Substitutions in a nanobody against the molybdopterin synthase sulfur carrier subunit

The target is the molybdopterin synthase sulfur carrier subunit from Pseudomonadota.

Target sequence: MVKILFFGDLVDTLGMASDEIELQPDVTDVERLLFVLSRRGEMWKKMLLGNPKLSVTVNKQFAEKSSAVKDGDEIALVGFAVA

Starting nanobody, numbered sequentially along its chain: QVQLQESGGGLVQAGGSLRLSCAASGRTFSLSAMGWYRQAPGKEREFVATIAYRGNTNYADSVKGRFTISRDNAKNTVYLQMNSLKPEDTAVYYCAASRYLSKDGVVTDEDGYDYWGQGTQVTVSS

This is the structural model for those sequences.
């Protein structure tokens, strides 16, 4: 399981402050993880795939889309709506 | 790898109630978001309700206050309690499940569901 924390406008726009997910074998980096989450709905796609202001940390360190994710990681997503 | 079977459909008078069940079989997936969709003749399939493992829900506006989705994780079964039924609720109701596993995530987009049941007919007469 990985733990996902949502910050900024994400709590209100996505309707949750945290989640726990089980990684499938092909979900090995941040980009893949964001894609999995985006399939939940249009706002998820907008805020996670279409948001240039999205920041990601893995275990409290800033991460890029290519950064690895693994079982036991804590992922923080910080996003702000673009007005 | 996952099979979904709906039951509980039928004919009911307007104002009546029905409870649909959806049992998952095969390799079970207790952490999947589950949902109900419906399709009336000549119309596109539309979202009805969704429920996450921990009980988070979301409903289409047209059914809020009348329909309640619930789940029994021990039985891998999802229910849709339909009250105050109207003729416009007449449709084939489909159960759906996501392949992605999450404790709290609901899925409202049809594209986010990977497994579908065969459907059960609900007919509401005036």
């Amino acid at each position: 399981m990985v733990k996902i924390l949502f910050f900024g406008d994400l709590v209100d726009t996505l309707g949750m402050a945290s989640d726990e997910i089980e990684l499938q074998p092909d979900v090995t980096d941040v980009e893949r993880l964001l894609f999995v989450l985006s399939r939940r709905g249009e706002m998820w796609k907008k805020m996670l795939l279409g948001n240039p202001k999205l920041s990601v940390t893995v275990n409290k360190q800033f991460a890029e889309k290519s950064s690895a994710v693994k079982d036991g990681d804590e992922i923080a997503l910080v996003g702000f709506a673009v007005a | 790898q996952v099979q979904l079977q709906e039951s509980g459909g039928g004919l009911v008078q307007a104002g009546g109630s029905l409870r649909l069940s959806c049992a998952a079989s095969g390799r079970t997936f207790s952490l999947s978001a589950m949902g109900w969709y419906r399709q009336a003749p000549g119309k596109e399939r539309e979202f009805v309700a969704t429920i996450a493992y921990r009980g988070n829900t979301n409903y289409a506006d047209s059914v809020k206050g009348r329909f309640t989705i619930s789940r029994d994780n021990a039985k891998n079964t999802v229910y849709l309690q339909m009250n105050s039924l109207k003729p416009e609720d007449t449709a084939v109701y489909y159960c759906a499940a996501s392949r992605y596993l999450s404790k709290d995530g609901v899925v409202t987009d049809e594209d986010g569901y990977d497994y579908w049941g065969q459907g059960t007919q609900v007919t509401v007469s005036s």

All structures and binding effects described here are model predictions, and none is an experimental finding.

The first round makes R99S in the binder's CDR3 loop, and predicted affinity turns out lower. R99 hydrogen-bonds to target Q24 through both backbone and side chain. The serine variant cannot be placed reliably on the target, so the cause is uncertain. The starting design remains the incumbent, the best so far.

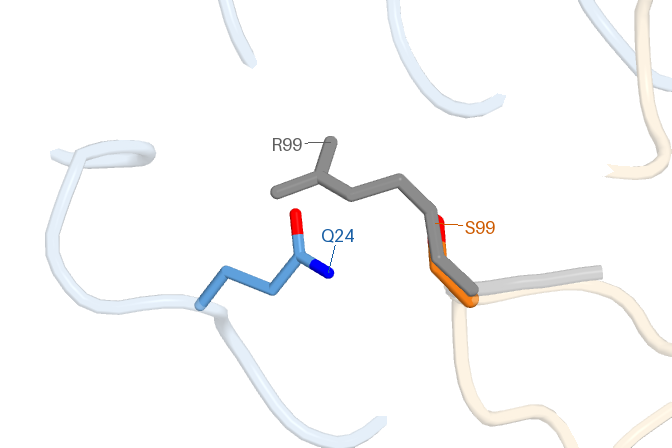
R99S beside target Q24, with the old side chain in gray, the new one in orange and target residues in blue. Dashes in these pictures mark polar contacts in a single prediction; the text counts only contacts that most of the models share.

The R99L variant is predicted to bind less strongly than the incumbent. Leucine has no side-chain group that could hydrogen-bond to target Q24, but without a dependable model of this complex the loss cannot be traced to that bond.

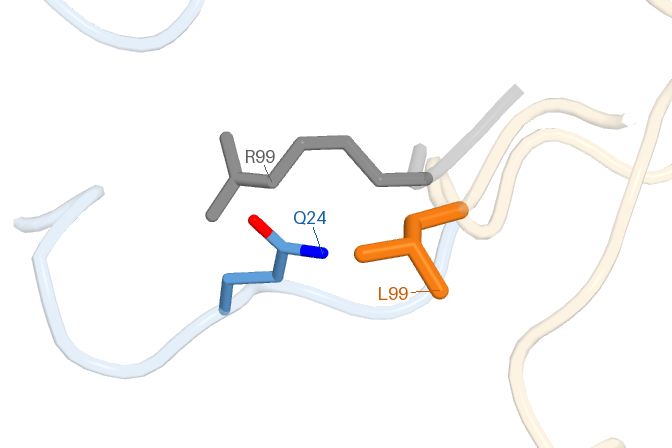
R99L overlaid on the incumbent's pose, with target Q24.

Y100Q is computed to be an affinity-enhancing substitution. The tyrosine lies against target Q24, V36 and R39 and hydrogen-bonds to R39. Glutamine keeps the V36 contact, meets R40, and hydrogen-bonds to both R40 and the V36 backbone. Its slimmer, flexible side chain may fit the polar groups of this target helix better. Y100Q is carried forward.

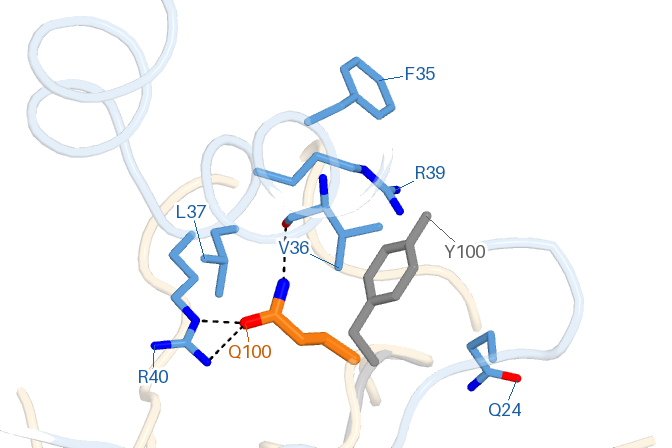
Y100Q among target residues including Q24, V36, R39 and R40.

Against the target, the D109G+Y113V form is predicted to perform far worse than the incumbent. Binder D109, though near the like-charged target E42, makes a salt bridge with K45 and a backbone hydrogen bond with R40. Binder Y113 only grazes target R39. Removing the salt bridge is a plausible cost, but the variant has no reliable pose and neither substitution is tested alone.

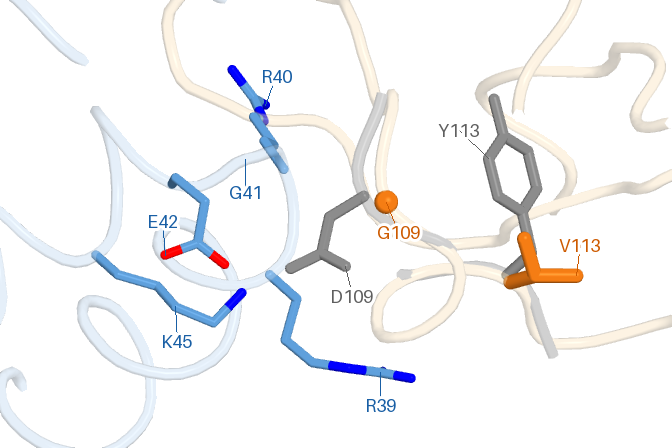
D109G+Y113V overlaid on the incumbent's pose, with target R39, R40, G41, E42 and K45.

Where K103S+G112D is made, predicted affinity falls steeply. Binder K103 rests against target M1 and E20, holding E20 by a salt bridge and a backbone hydrogen bond, while binder G112 scarcely reaches target R39. Serine lacks lysine's length and charge, and aspartate adds bulk and charge where there was none. With the variant's placement unresolved, either could be responsible.

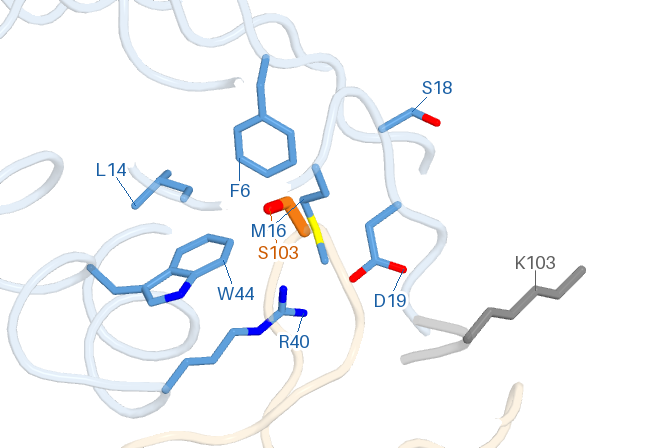
K103S overlaid on the incumbent's pose, with target residues including M16, S18, D19 and R40.

Should D114Q be made, recognition of the target is expected to deteriorate. The aspartate forms a salt bridge with target R39, which the neutral glutamine only brushes, so the charge probably matters here. Binder L31 also loses its packing against target M1.

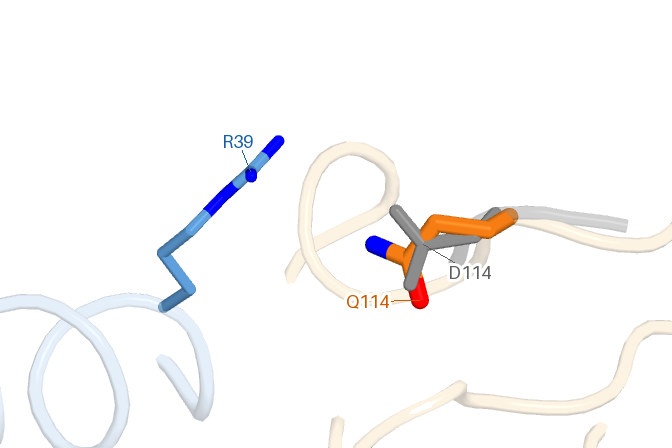
D114Q beside target R39.

Predicted affinity following L101K turns out higher. Both residues lie against target E22 and share a backbone-to-backbone hydrogen bond with it, so the contacts alone do not explain the gain. A positive charge may suit this acidic target strand, which carries D19, E20 and E22, although K101 shows no salt bridge. L101K joins Y100Q in the incumbent.

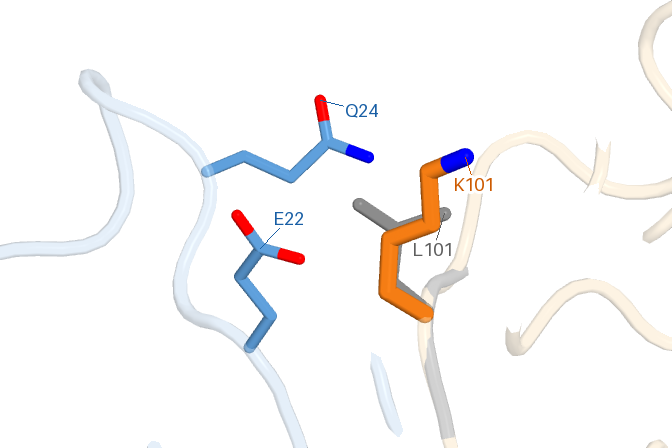
L101K beside target E22 and Q24.

The R99N+D104Y variant is predicted to bind more strongly than the incumbent. N99 keeps only the backbone hydrogen bond to target Q24. Y104 preserves a backbone hydrogen bond to target D19 and packs against that residue, where aspartate had set two negative charges close together. Relief of this repulsion may outweigh the losses, which include a salt bridge from binder R54 to target E20, but the round cannot apportion credit. Both substitutions are carried forward.

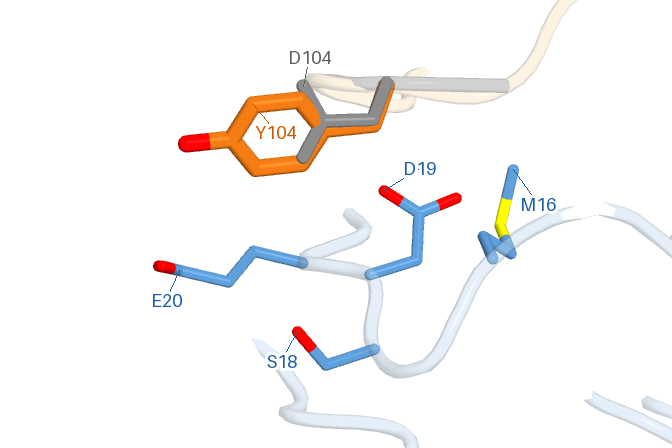
D104Y with target M16, S18, D19 and E20.

In the modelled complex, V107Q is a strongly affinity-reducing substitution. Valine and glutamine both lean on target R40, leaving the large loss unexplained by contacts. A compact, nonpolar side chain may sit better along the arginine's hydrocarbon stem, or may hold the loop in shape.

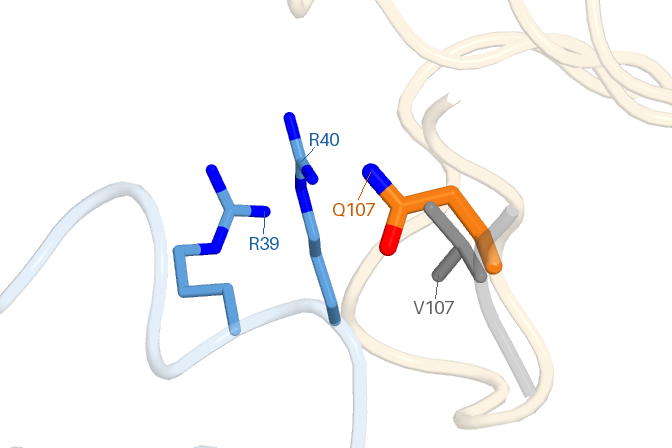
V107Q beside target R39 and R40.

The G105M form performs far worse than the incumbent in the predictions. Glycine makes only glancing contact with target M16, D19 and R40. Methionine packs against R40, but binder Q100 and S102 both lose their hydrogen bonds to that residue. The added side chain seems to gain one contact by disturbing a more valuable network.

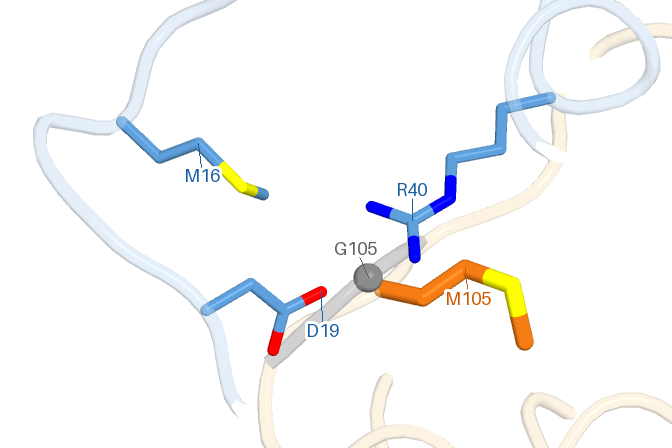
G105M with target M16, D19 and R40.

Where L31H is made in CDR1, the binder's computed affinity slips. Leucine sits against target M1, whereas histidine hardly reaches it. An aliphatic side chain is probably a better partner for methionine than a polar ring, and a new contact between binder Q100 and target R40 does not make up the difference.

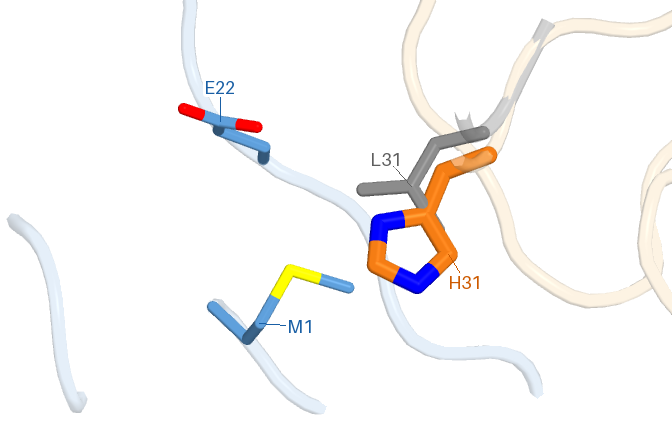
L31H beside target M1 and E22.

Should Q100L+Y104N be made, recognition is predicted to deteriorate sharply. Leucine touches target R40 but cannot reproduce glutamine's hydrogen bonds to V36 and R40. N104 retains the contacts with target D19 and adds packing with M16 and a hydrogen bond to the S18 backbone, while binder D109 loses contact with target G41. The missing glutamine bonds are a likely cost, though the two substitutions are not separated.

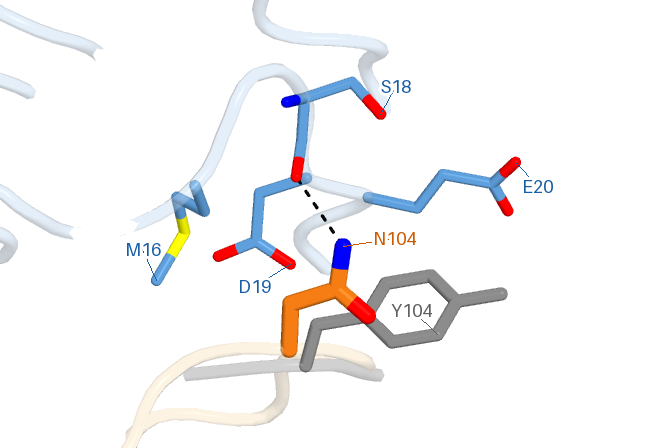
Y104N with target M16, S18, D19 and E20.

Modelled affinity following G105S turns out much lower. Where glycine only skims the target, serine packs against R40 and hydrogen-bonds to it, yet binder D109 loses its backbone bond to the same arginine. As with methionine, a local gain comes with a loss elsewhere, suggesting that even a small side chain distorts the loop.

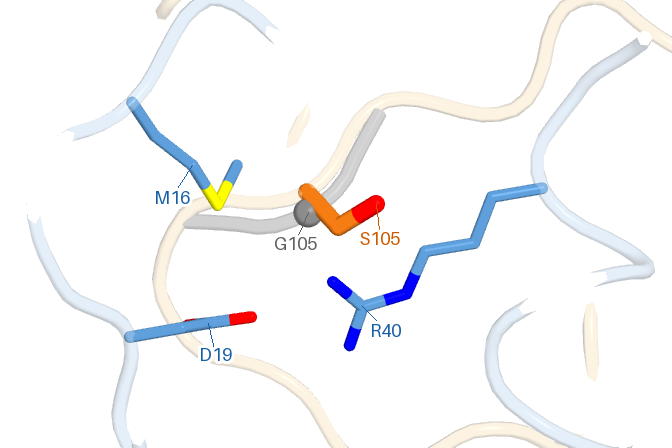
G105S with target M16, D19 and R40.

The K103A variant is expected to bind less strongly than the incumbent. Alanine keeps the backbone hydrogen bond with target E20 and adds one to D19, and binder Q100 gains packing against target R40. However, the E20 salt bridge and the packing against M1 and E20 disappear, which implies that lysine contributes more than its backbone.

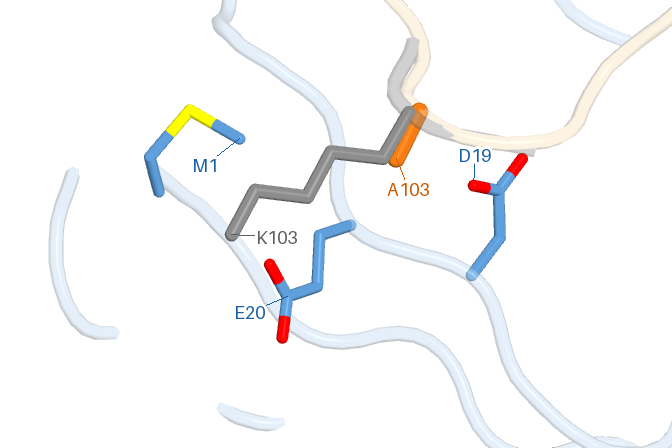
K103A with target M1, D19 and E20.

Q100Y+Y104S is computed to be a strongly affinity-reducing pair. The restored tyrosine contacts target V36 without either of glutamine's hydrogen bonds, and S104 keeps the backbone bond to target D19 but no longer packs there. Binder R54 regains its salt bridge with target E20, while binder D109 loses its backbone bond with target R40. The result fits the earlier preference for Q100, although both substitutions may contribute.

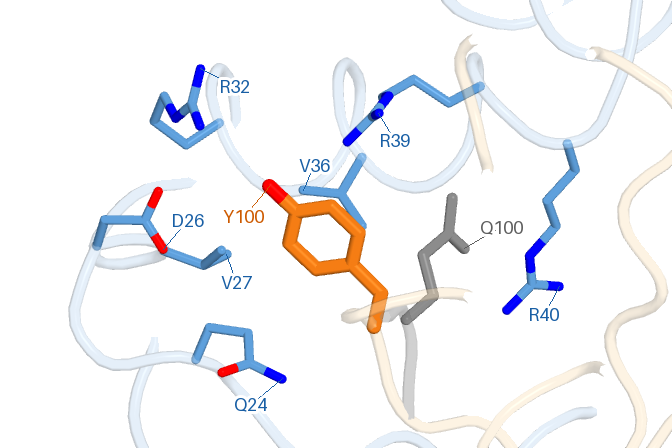
Q100Y among target residues including Q24, V36, R39 and R40.

Against the target, the G105D+G112I form is predicted to fare far worse than the incumbent. Both glycines touch the target only lightly, G105 near M16, D19 and R40, and G112 near R39. No trustworthy pose emerges for the variant. The other substitutions at 105 suggest that losing this glycine could suffice, leaving the role of G112I unknown.

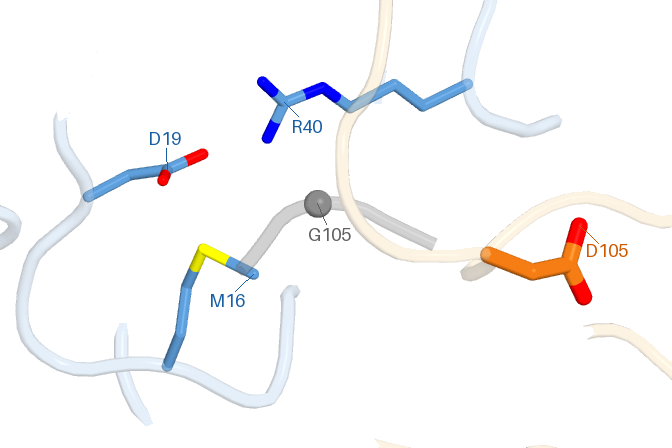
G105D overlaid on the incumbent's pose, with target M16, D19 and R40.

Where K103Q is made, predicted affinity declines. Glutamine makes backbone hydrogen bonds to target D19 and E20 and, unlike alanine, still lies against E20. It lacks the salt bridge and the contact with target M1, so lysine's charge, its reach or both appear to count.

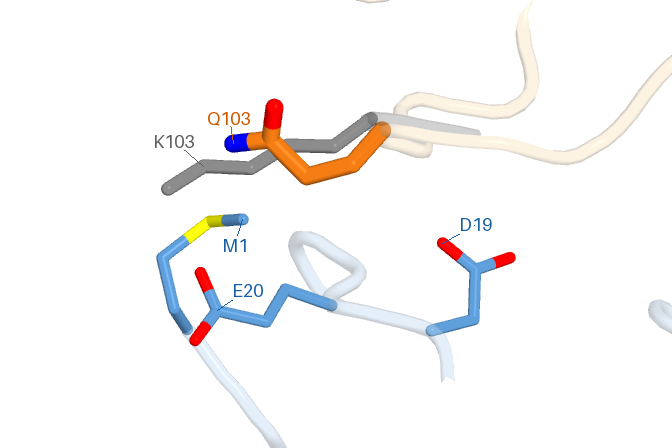
K103Q with target M1, D19 and E20.

Should G105P be made, recognition is expected to deteriorate severely. The variant cannot be positioned with confidence, so there is nothing to compare with glycine's light contacts. Proline restricts the backbone and removes its amide hydrogen, and the result is consistent with a loop that needs glycine's small size or flexibility.

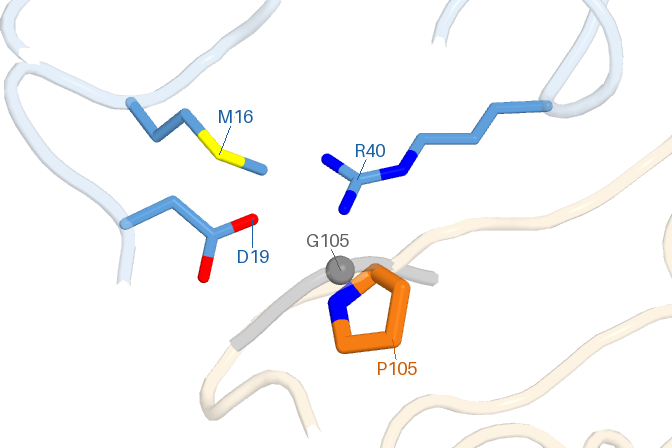
G105P overlaid on the incumbent's pose, with target M16, D19 and R40.

The best design of the series carries R99N+Y100Q+L101K+D104Y. Its predicted binding is far better than that of the starting nanobody, and its interface is modelled with moderate confidence.

Final sequence: QVQLQESGGGLVQAGGSLRLSCAASGRTFSLSAMGWYRQAPGKEREFVATIAYRGNTNYADSVKGRFTISRDNAKNTVYLQMNSLKPEDTAVYYCAASNQKSKYGVVTDEDGYDYWGQGTQVTVSS

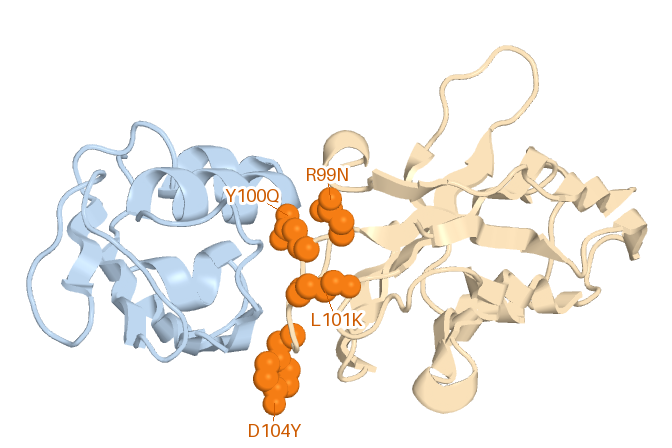
The whole final complex, with the target in pale blue, the binder in pale orange and the side chains that differ from the start as orange spheres.

The predictions favor a CDR3 that spans two oppositely charged parts of this target. Along the acidic strand from D19 to E22, they favor backbone pairing through binder positions 101 and 103, with lysine at both, and the best design also bonds S102 to target D19 and R40. Tyrosine in place of aspartate at 104 is favored together with N99, although neither is assessed alone. From CDR1, leucine at 31 is preferred over histidine against target M1.

At the basic patch formed by target R39, R40 and K45, the predictions favor a hydrogen-bonding glutamine at binder position 100, a compact valine at 107, and salt-bridging aspartates at 114 and probably 109. They argue against serine or leucine at 99, against removing the charge at 103 or 114, and strongly against replacing glycine at 105, where added contact with target R40 comes with the loss of hydrogen bonds that other loop residues make to it.